The starting design was a 68-residue minibinder, modelled against a Roadblock/LAMTOR2 domain-containing protein from a Gammaproteobacteria bacterium.

Target sequence: MASRTEQINEVLQTLKSDMSDVVASVLVSVDGLVLASQLPPDISQENIGGVVATLLQLTQRAASELRQGAMEQVMIQSEEGFSFIVGASESTFLVVLSKKGSTLGLLMANAKNAARGIAEIM

Starting binder: SVAGEFRAILERYGGDPEKLYRALQELADRTPPSNDAEFIRNAKRFLERNPEKIPSVVRFLKLFLPDQ

The binder sat with its third and fourth helices against the target. Its Phe39, Phe46, Val57, Phe60, Leu61 and Phe64 covered a surface including the target's Asp31–Leu33 loop, Leu35, Ile8 and Met122. Polar contacts reached the target's Ser3, Thr5, Glu6, Asp31 and Glu46.

Every structure and outcome here reflects a prediction model's view of the interface, and none was measured in a lab. Each step edited the best design so far, called the reference.

## Step 1: F60L/L61S

F60L/L61S sent predicted binding sharply down against the reference. The binder's Phe60 had spanned the target's Ser29, Leu35, Ser91, Thr92 and Met122, whereas leucine only grazed the serines. Ser61 lost Leu61's contact with the target's Leu33. Both edits removed nonpolar bulk, a likely cause, though their shares could not be separated.

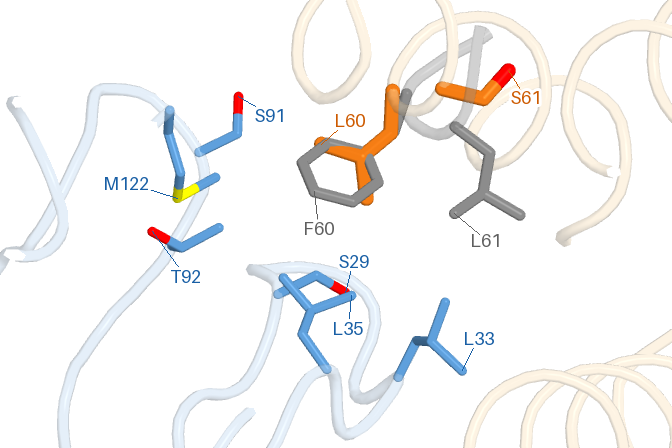
F60L/L61S near target Ser29, Leu33, Leu35 and Met122, with old side chains gray, new ones orange and target residues blue. The close-ups each come from a single predicted structure, whose polar contacts are dashed; the text goes by what most predictions agree on, which may be fewer bonds.

## Step 2: N35S/F60Y

For N35S/F60Y, the predicted outcome was a large loss of affinity. The binder's Ser35 touched the target's Thr5 but gave up Asn35's hydrogen bond to Glu6. Tyr60 kept most of the old ring's contacts, except with the target's Ser29. The lost bond or an awkwardly buried hydroxyl could have been responsible.

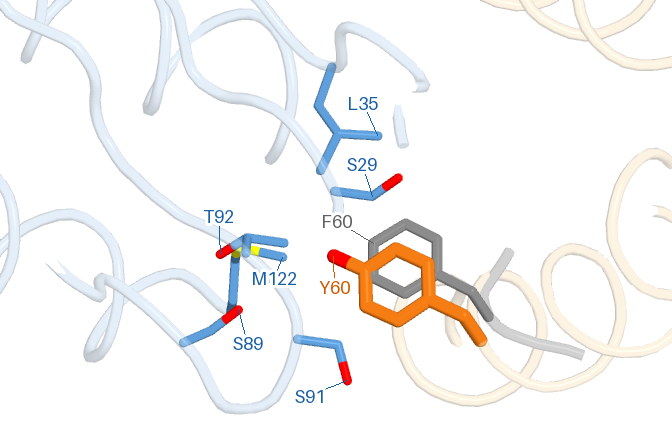
F60Y among target Ser29, Leu35, Ser91, Thr92 and Met122.

## Step 3: F46Y/K53E

Per the model, F46Y/K53E probably impaired recognition severely. The binder's Phe46 had rested on the target's Gly32 and Leu33, and Lys53 had hydrogen-bonded to the backbone of the target's Asp31. The variant could not be placed reliably. Glutamate cannot normally donate that bond and might repel Asp31, but the tyrosine may also have mattered.

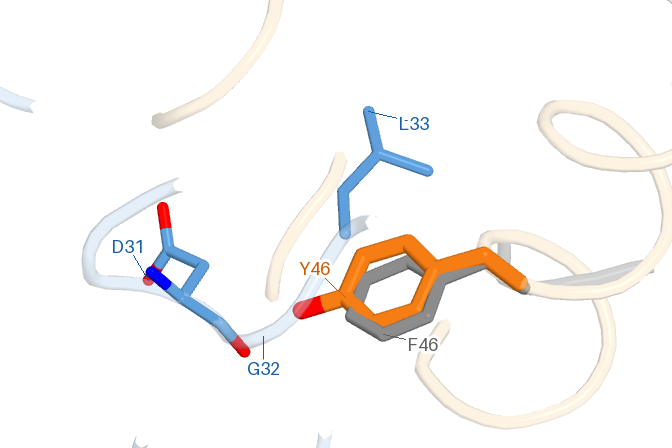
F46Y, overlaid on the earlier pose, beside target Asp31, Gly32 and Leu33.

## Step 4: N35H/L63E

With N35H/L63E, computed binding rose sharply. The binder's His35 lay against the target's Glu6 and Asn9, extending Asn35's reach, and bonded to Glu6 through its own backbone. Leu63 had only brushed the target's Arg4, while Glu63 made a backbone hydrogen bond to it. Either edit may have helped, despite several lost contacts with the target's Thr5. Both were carried forward.

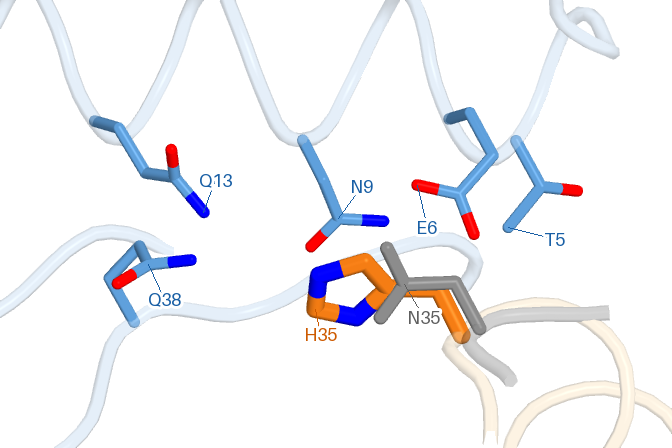
N35H near target Thr5, Glu6 and Asn9.

## Step 5: R12E

The prediction for R12E was essentially no change in affinity. Neither side chain, on the binder's first helix, made lasting contact with the target, which probably explains why a charge reversal mattered so little. The reference kept Arg12.

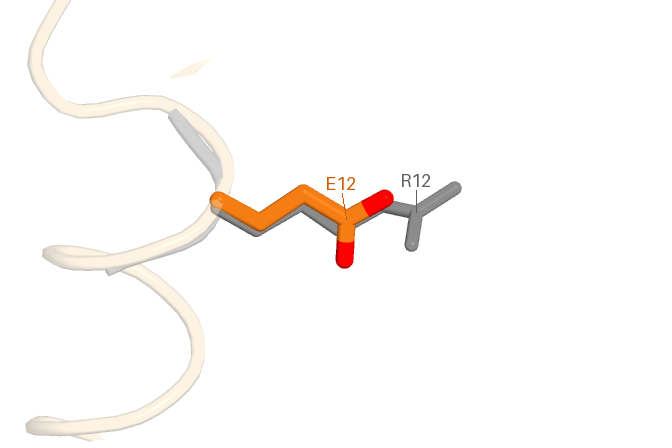
R12E, with no target residue close enough to draw.

## Step 6: D36P/K53Q

In the model, D36P/K53Q badly damaged recognition. The binder's Asp36 had hydrogen-bonded to the target's Ser3, despite sitting near the like-charged Glu6, and Lys53 had bonded to the target's Asp31 backbone. No trustworthy pose emerged. Proline cannot replace that Ser3 bond and glutamine lacks lysine's charge, so either could have been costly.

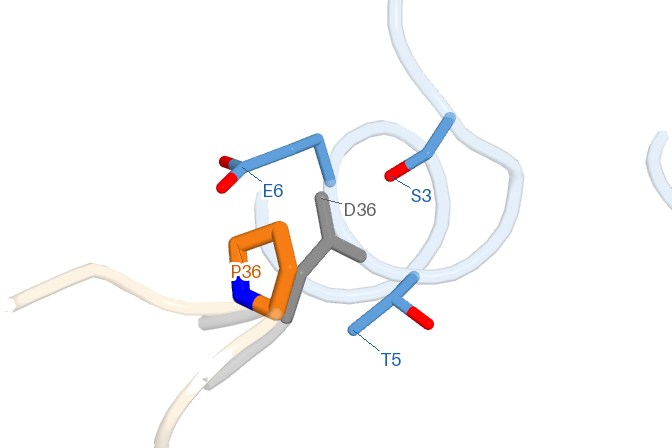
D36P, overlaid on the earlier pose, near target Ser3, Thr5 and Glu6.

## Step 7: F39L/N42T

F39L/N42T moved predicted binding up. The binder's Leu39 kept Phe39's contact with the target's Leu35 but left Leu33. Thr42 retained Asn42's hydrogen bond to the target's Gln45 while losing the one to Val34's backbone.

Nearby, the binder's His35 and Asp36 gained hydrogen bonds to the target's Asn9 and Thr5, respectively. Smaller side chains may have let the third helix settle more comfortably. Both edits joined the reference.

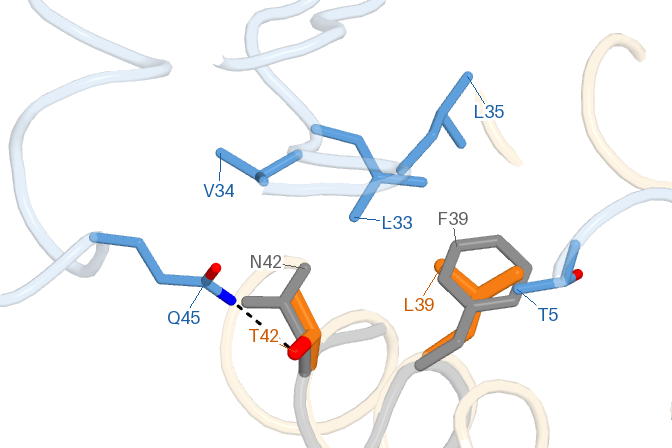
F39L/N42T beside target Leu33, Val34, Leu35 and Gln45.

## Step 8: E48Q

For E48Q, computed affinity stayed about the same. Although position 48 lay on the binder's third helix, neither residue engaged the target steadily, so the charge probably had little to act on. The edit was dropped.

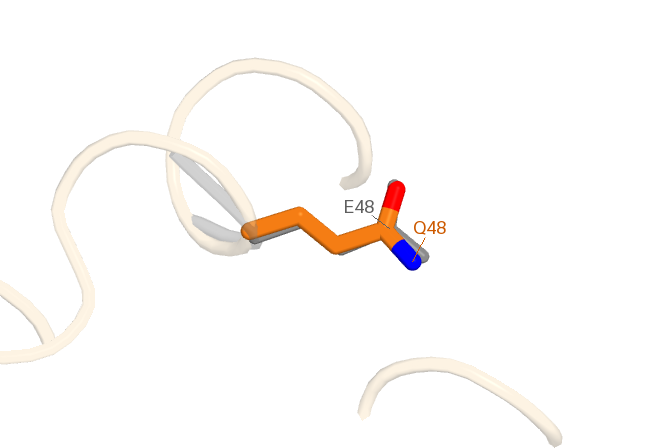
E48Q, with no target residue near enough to show.

## Step 9: F46H/F64E

According to the model, F46H/F64E probably weakened recognition greatly. The binder's His46 preserved Phe46's contacts with the target's Gly32 and Leu33 and added a hydrogen bond to Asp31's backbone. Glu64, however, lost Phe64's hold on the target's Arg4, Ile8 and Met122 and sat near the negative Glu90. That made the glutamate the likelier cause, though it was not tested alone.

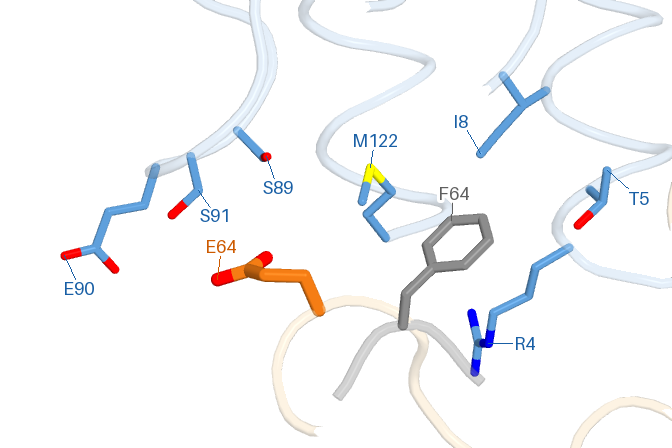
F64E near target Arg4, Ile8, Glu90 and Met122.

## Step 10: P66K

P66K raised predicted binding over the reference. Pro66, in the binder's tail, had made no stable contact. Lys66 hydrogen-bonded through its backbone to the target's Arg4, and the binder's Gln68 now rested against Arg4 and bonded to its backbone. The benefit plausibly came from releasing proline's constraint on the tail more than from adding charge. Lys66 was kept.

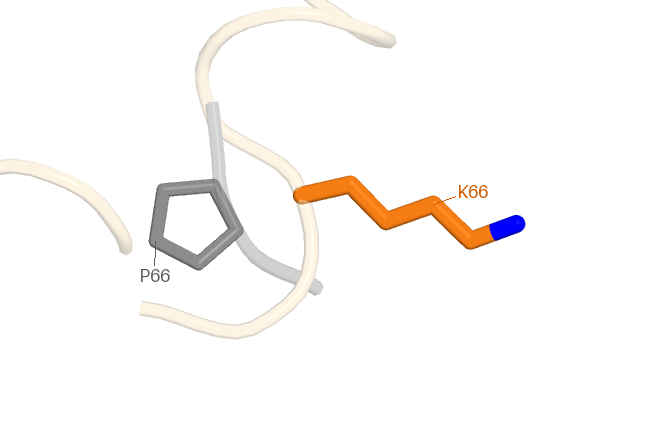
P66K, with no target residue close enough to appear.

## Step 11: R49V

The expected result of R49V was roughly unchanged affinity. The binder's Arg49 had formed a salt bridge with the target's Glu46, and valine made no steady contact. Exposed salt bridges often contribute little because water competes for both charges, which may have applied here. Arg49 stayed.

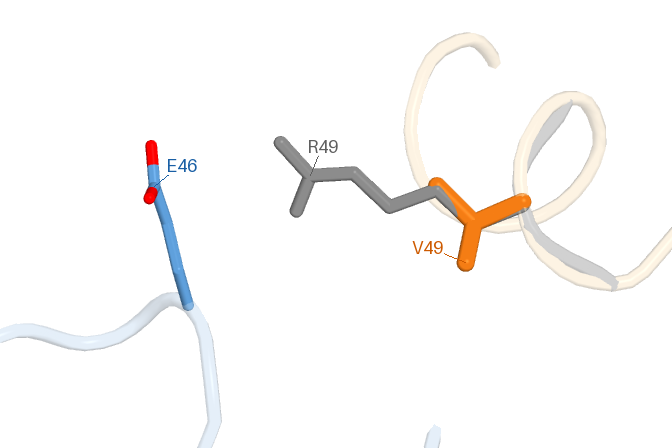
R49V beside target Glu46.

## Step 12: V57I/F64Y

Per the model, V57I/F64Y probably left recognition intact. The binder's Ile57 kept Val57's contact with the target's Asp31 and also reached Leu33. Tyr64 retained Phe64's contacts and added hydrogen bonding to the target's Thr5, while the binder's Asp36 lost its bond to that residue. The exchange may have evened out, and neither edit was adopted.

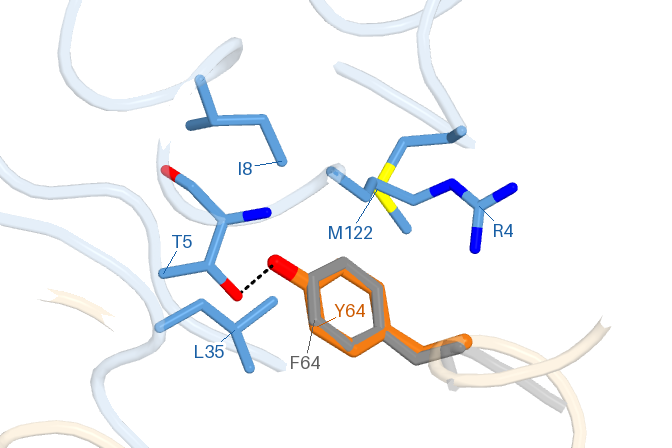
F64Y among target Arg4, Thr5, Ile8 and Met122.

## Step 13: L61F

With L61F, modelled binding fell steeply. The binder's Phe61 touched the target's Leu35 as well as Leu61's partner, Leu33. Yet the binder's His35 lost its bonds to the target's Glu6 and Asn9 and moved to Ser37. The larger ring apparently disturbed the fit well beyond its own position.

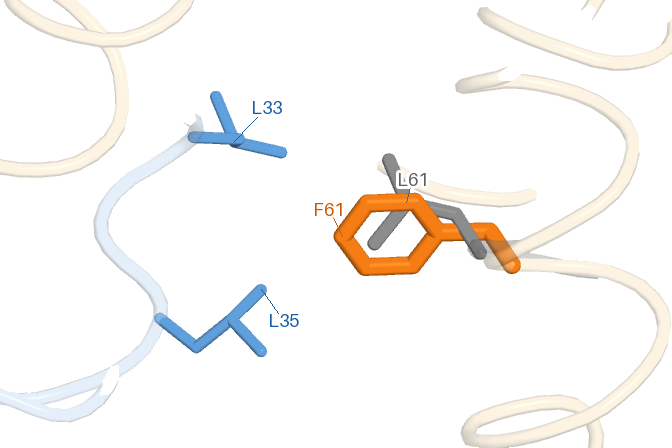
L61F against target Leu33 and Leu35.

## Step 14: L39K

L39K brought a large predicted loss of affinity. In the reference, the binder's Leu39 lay against the target's Thr5 and Leu35. Lysine hydrogen-bonded to Thr5 but abandoned Leu35, and the binder's His35 lost its bonds to the target's Glu6 and Asn9. A charged side chain seemed a poor substitute for nonpolar contact here.

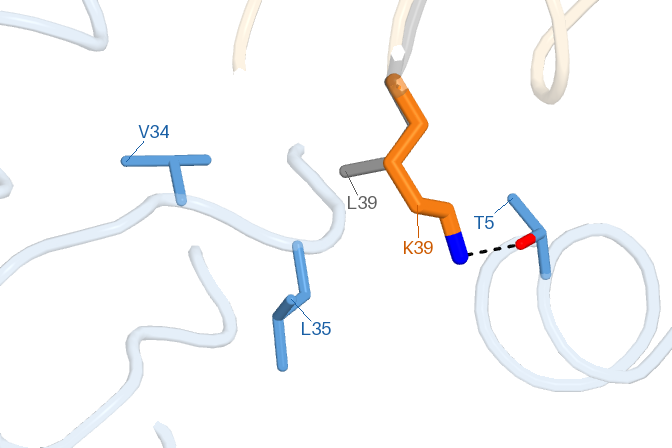
L39K near target Thr5, Val34 and Leu35.

## Step 15: L61A/Q68L

The model suggested that L61A/Q68L strongly impaired recognition. The binder's Ala61 no longer reached the target's Leu33, and Leu68 touched the target's Arg4 without glutamine's hydrogen bond. The binder shifted, with His35 again leaving the target's Glu6 and Asn9 for Ser37. A gap at position 61 could explain this, though the tail edit may have contributed.

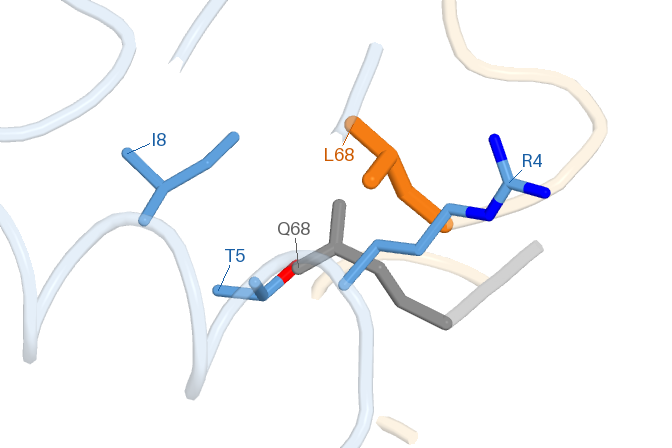
Q68L near target Arg4, Thr5 and Ile8, with the old binder overlaid on the new pose.

## Step 16: V57I/F64W

V57I/F64W lowered predicted binding. The binder's Ile57 again added contact with the target's Leu33. Trp64 kept Phe64's partners, reached the target's Leu27 and Leu35, and hydrogen-bonded to Thr5, but the binder's Phe60 lost touch with the target's Met122. Since Ile57 had been tolerated alongside Tyr64, the comparison pointed to tryptophan, perhaps crowding its neighbor.

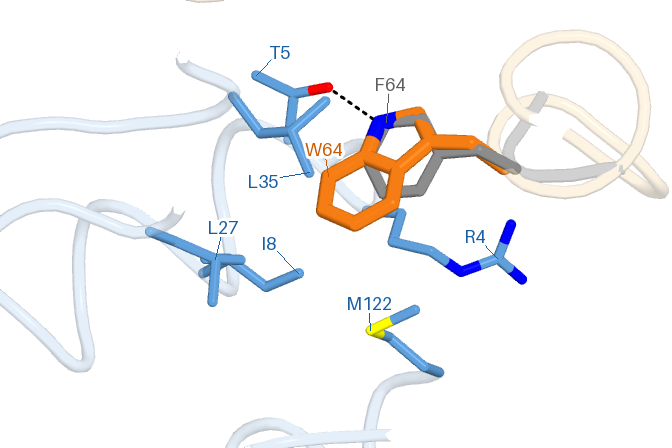
F64W among target Arg4, Thr5, Ile8, Leu27, Leu35 and Met122.

## Step 17: A43M/L61V

For A43M/L61V, the forecast was a major loss of affinity. The binder's Ala43 had skimmed the target's Leu33, and Leu61 had rested against it. The variant had no dependable pose, leaving no new contacts to explain the result. Methionine may have crowded the site, or valine may have been too short.

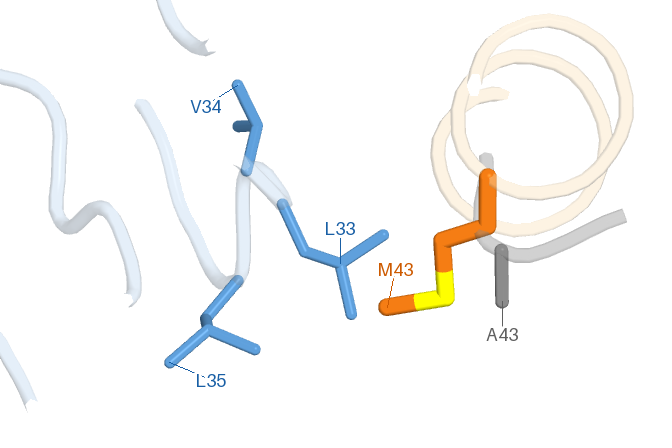
A43M beside target Leu33, Val34 and Leu35.

## The resulting design

The overall best came from step 10 and carried N35H, F39L, N42T, L63E and P66K. Its interface was confidently modelled, and its predicted binding was far stronger than the start's.

Final binder: SVAGEFRAILERYGGDPEKLYRALQELADRTPPSHDAELIRTAKRFLERNPEKIPSVVRFLKEFLKDQ

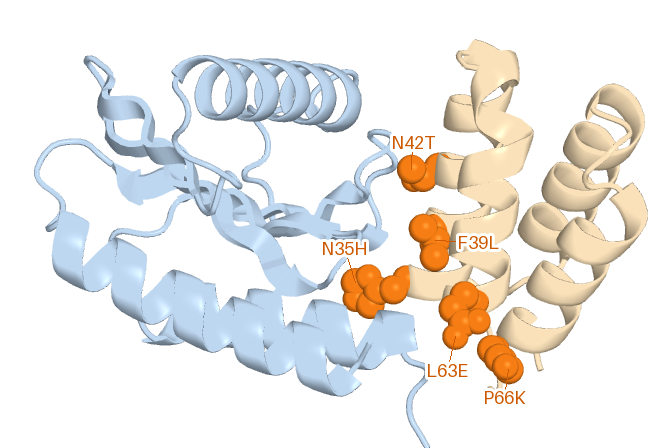
The final complex, with the target pale blue, the binder pale orange and side chains changed from the start as orange spheres.

## What this target wants

The predictions favored a closely fitted nonpolar center: binder Phe60 across the target's Leu35 and Met122, Leu39 on Leu35, and Phe46 and Leu61 on Leu33. Binder position 64 suited phenylalanine or tyrosine against the target's Arg4, Ile8 and Met122. Every variant replacing Leu61 fared much worse, although only phenylalanine was tested alone.

Around that center, the favored design had His35 at the target's Glu6 and Asn9, Asp36 at Ser3 and Thr5, Thr42 at Gln45, and Lys53 and Ser56 at Asp31. Its tail, with Lys66 replacing proline, engaged the target's Arg4. Most of these roles were inferred from contacts or paired edits. Binder positions 12, 48 and 49 tolerated the changes tried.

The predictions argued against lysine at binder position 39, extra bulk at 61, tryptophan at 64 and, less directly, shrinking 60 or 61, putting an acid at 64 or replacing Lys53. Extra contacts were no guarantee of better computed binding, particularly when they displaced existing ones.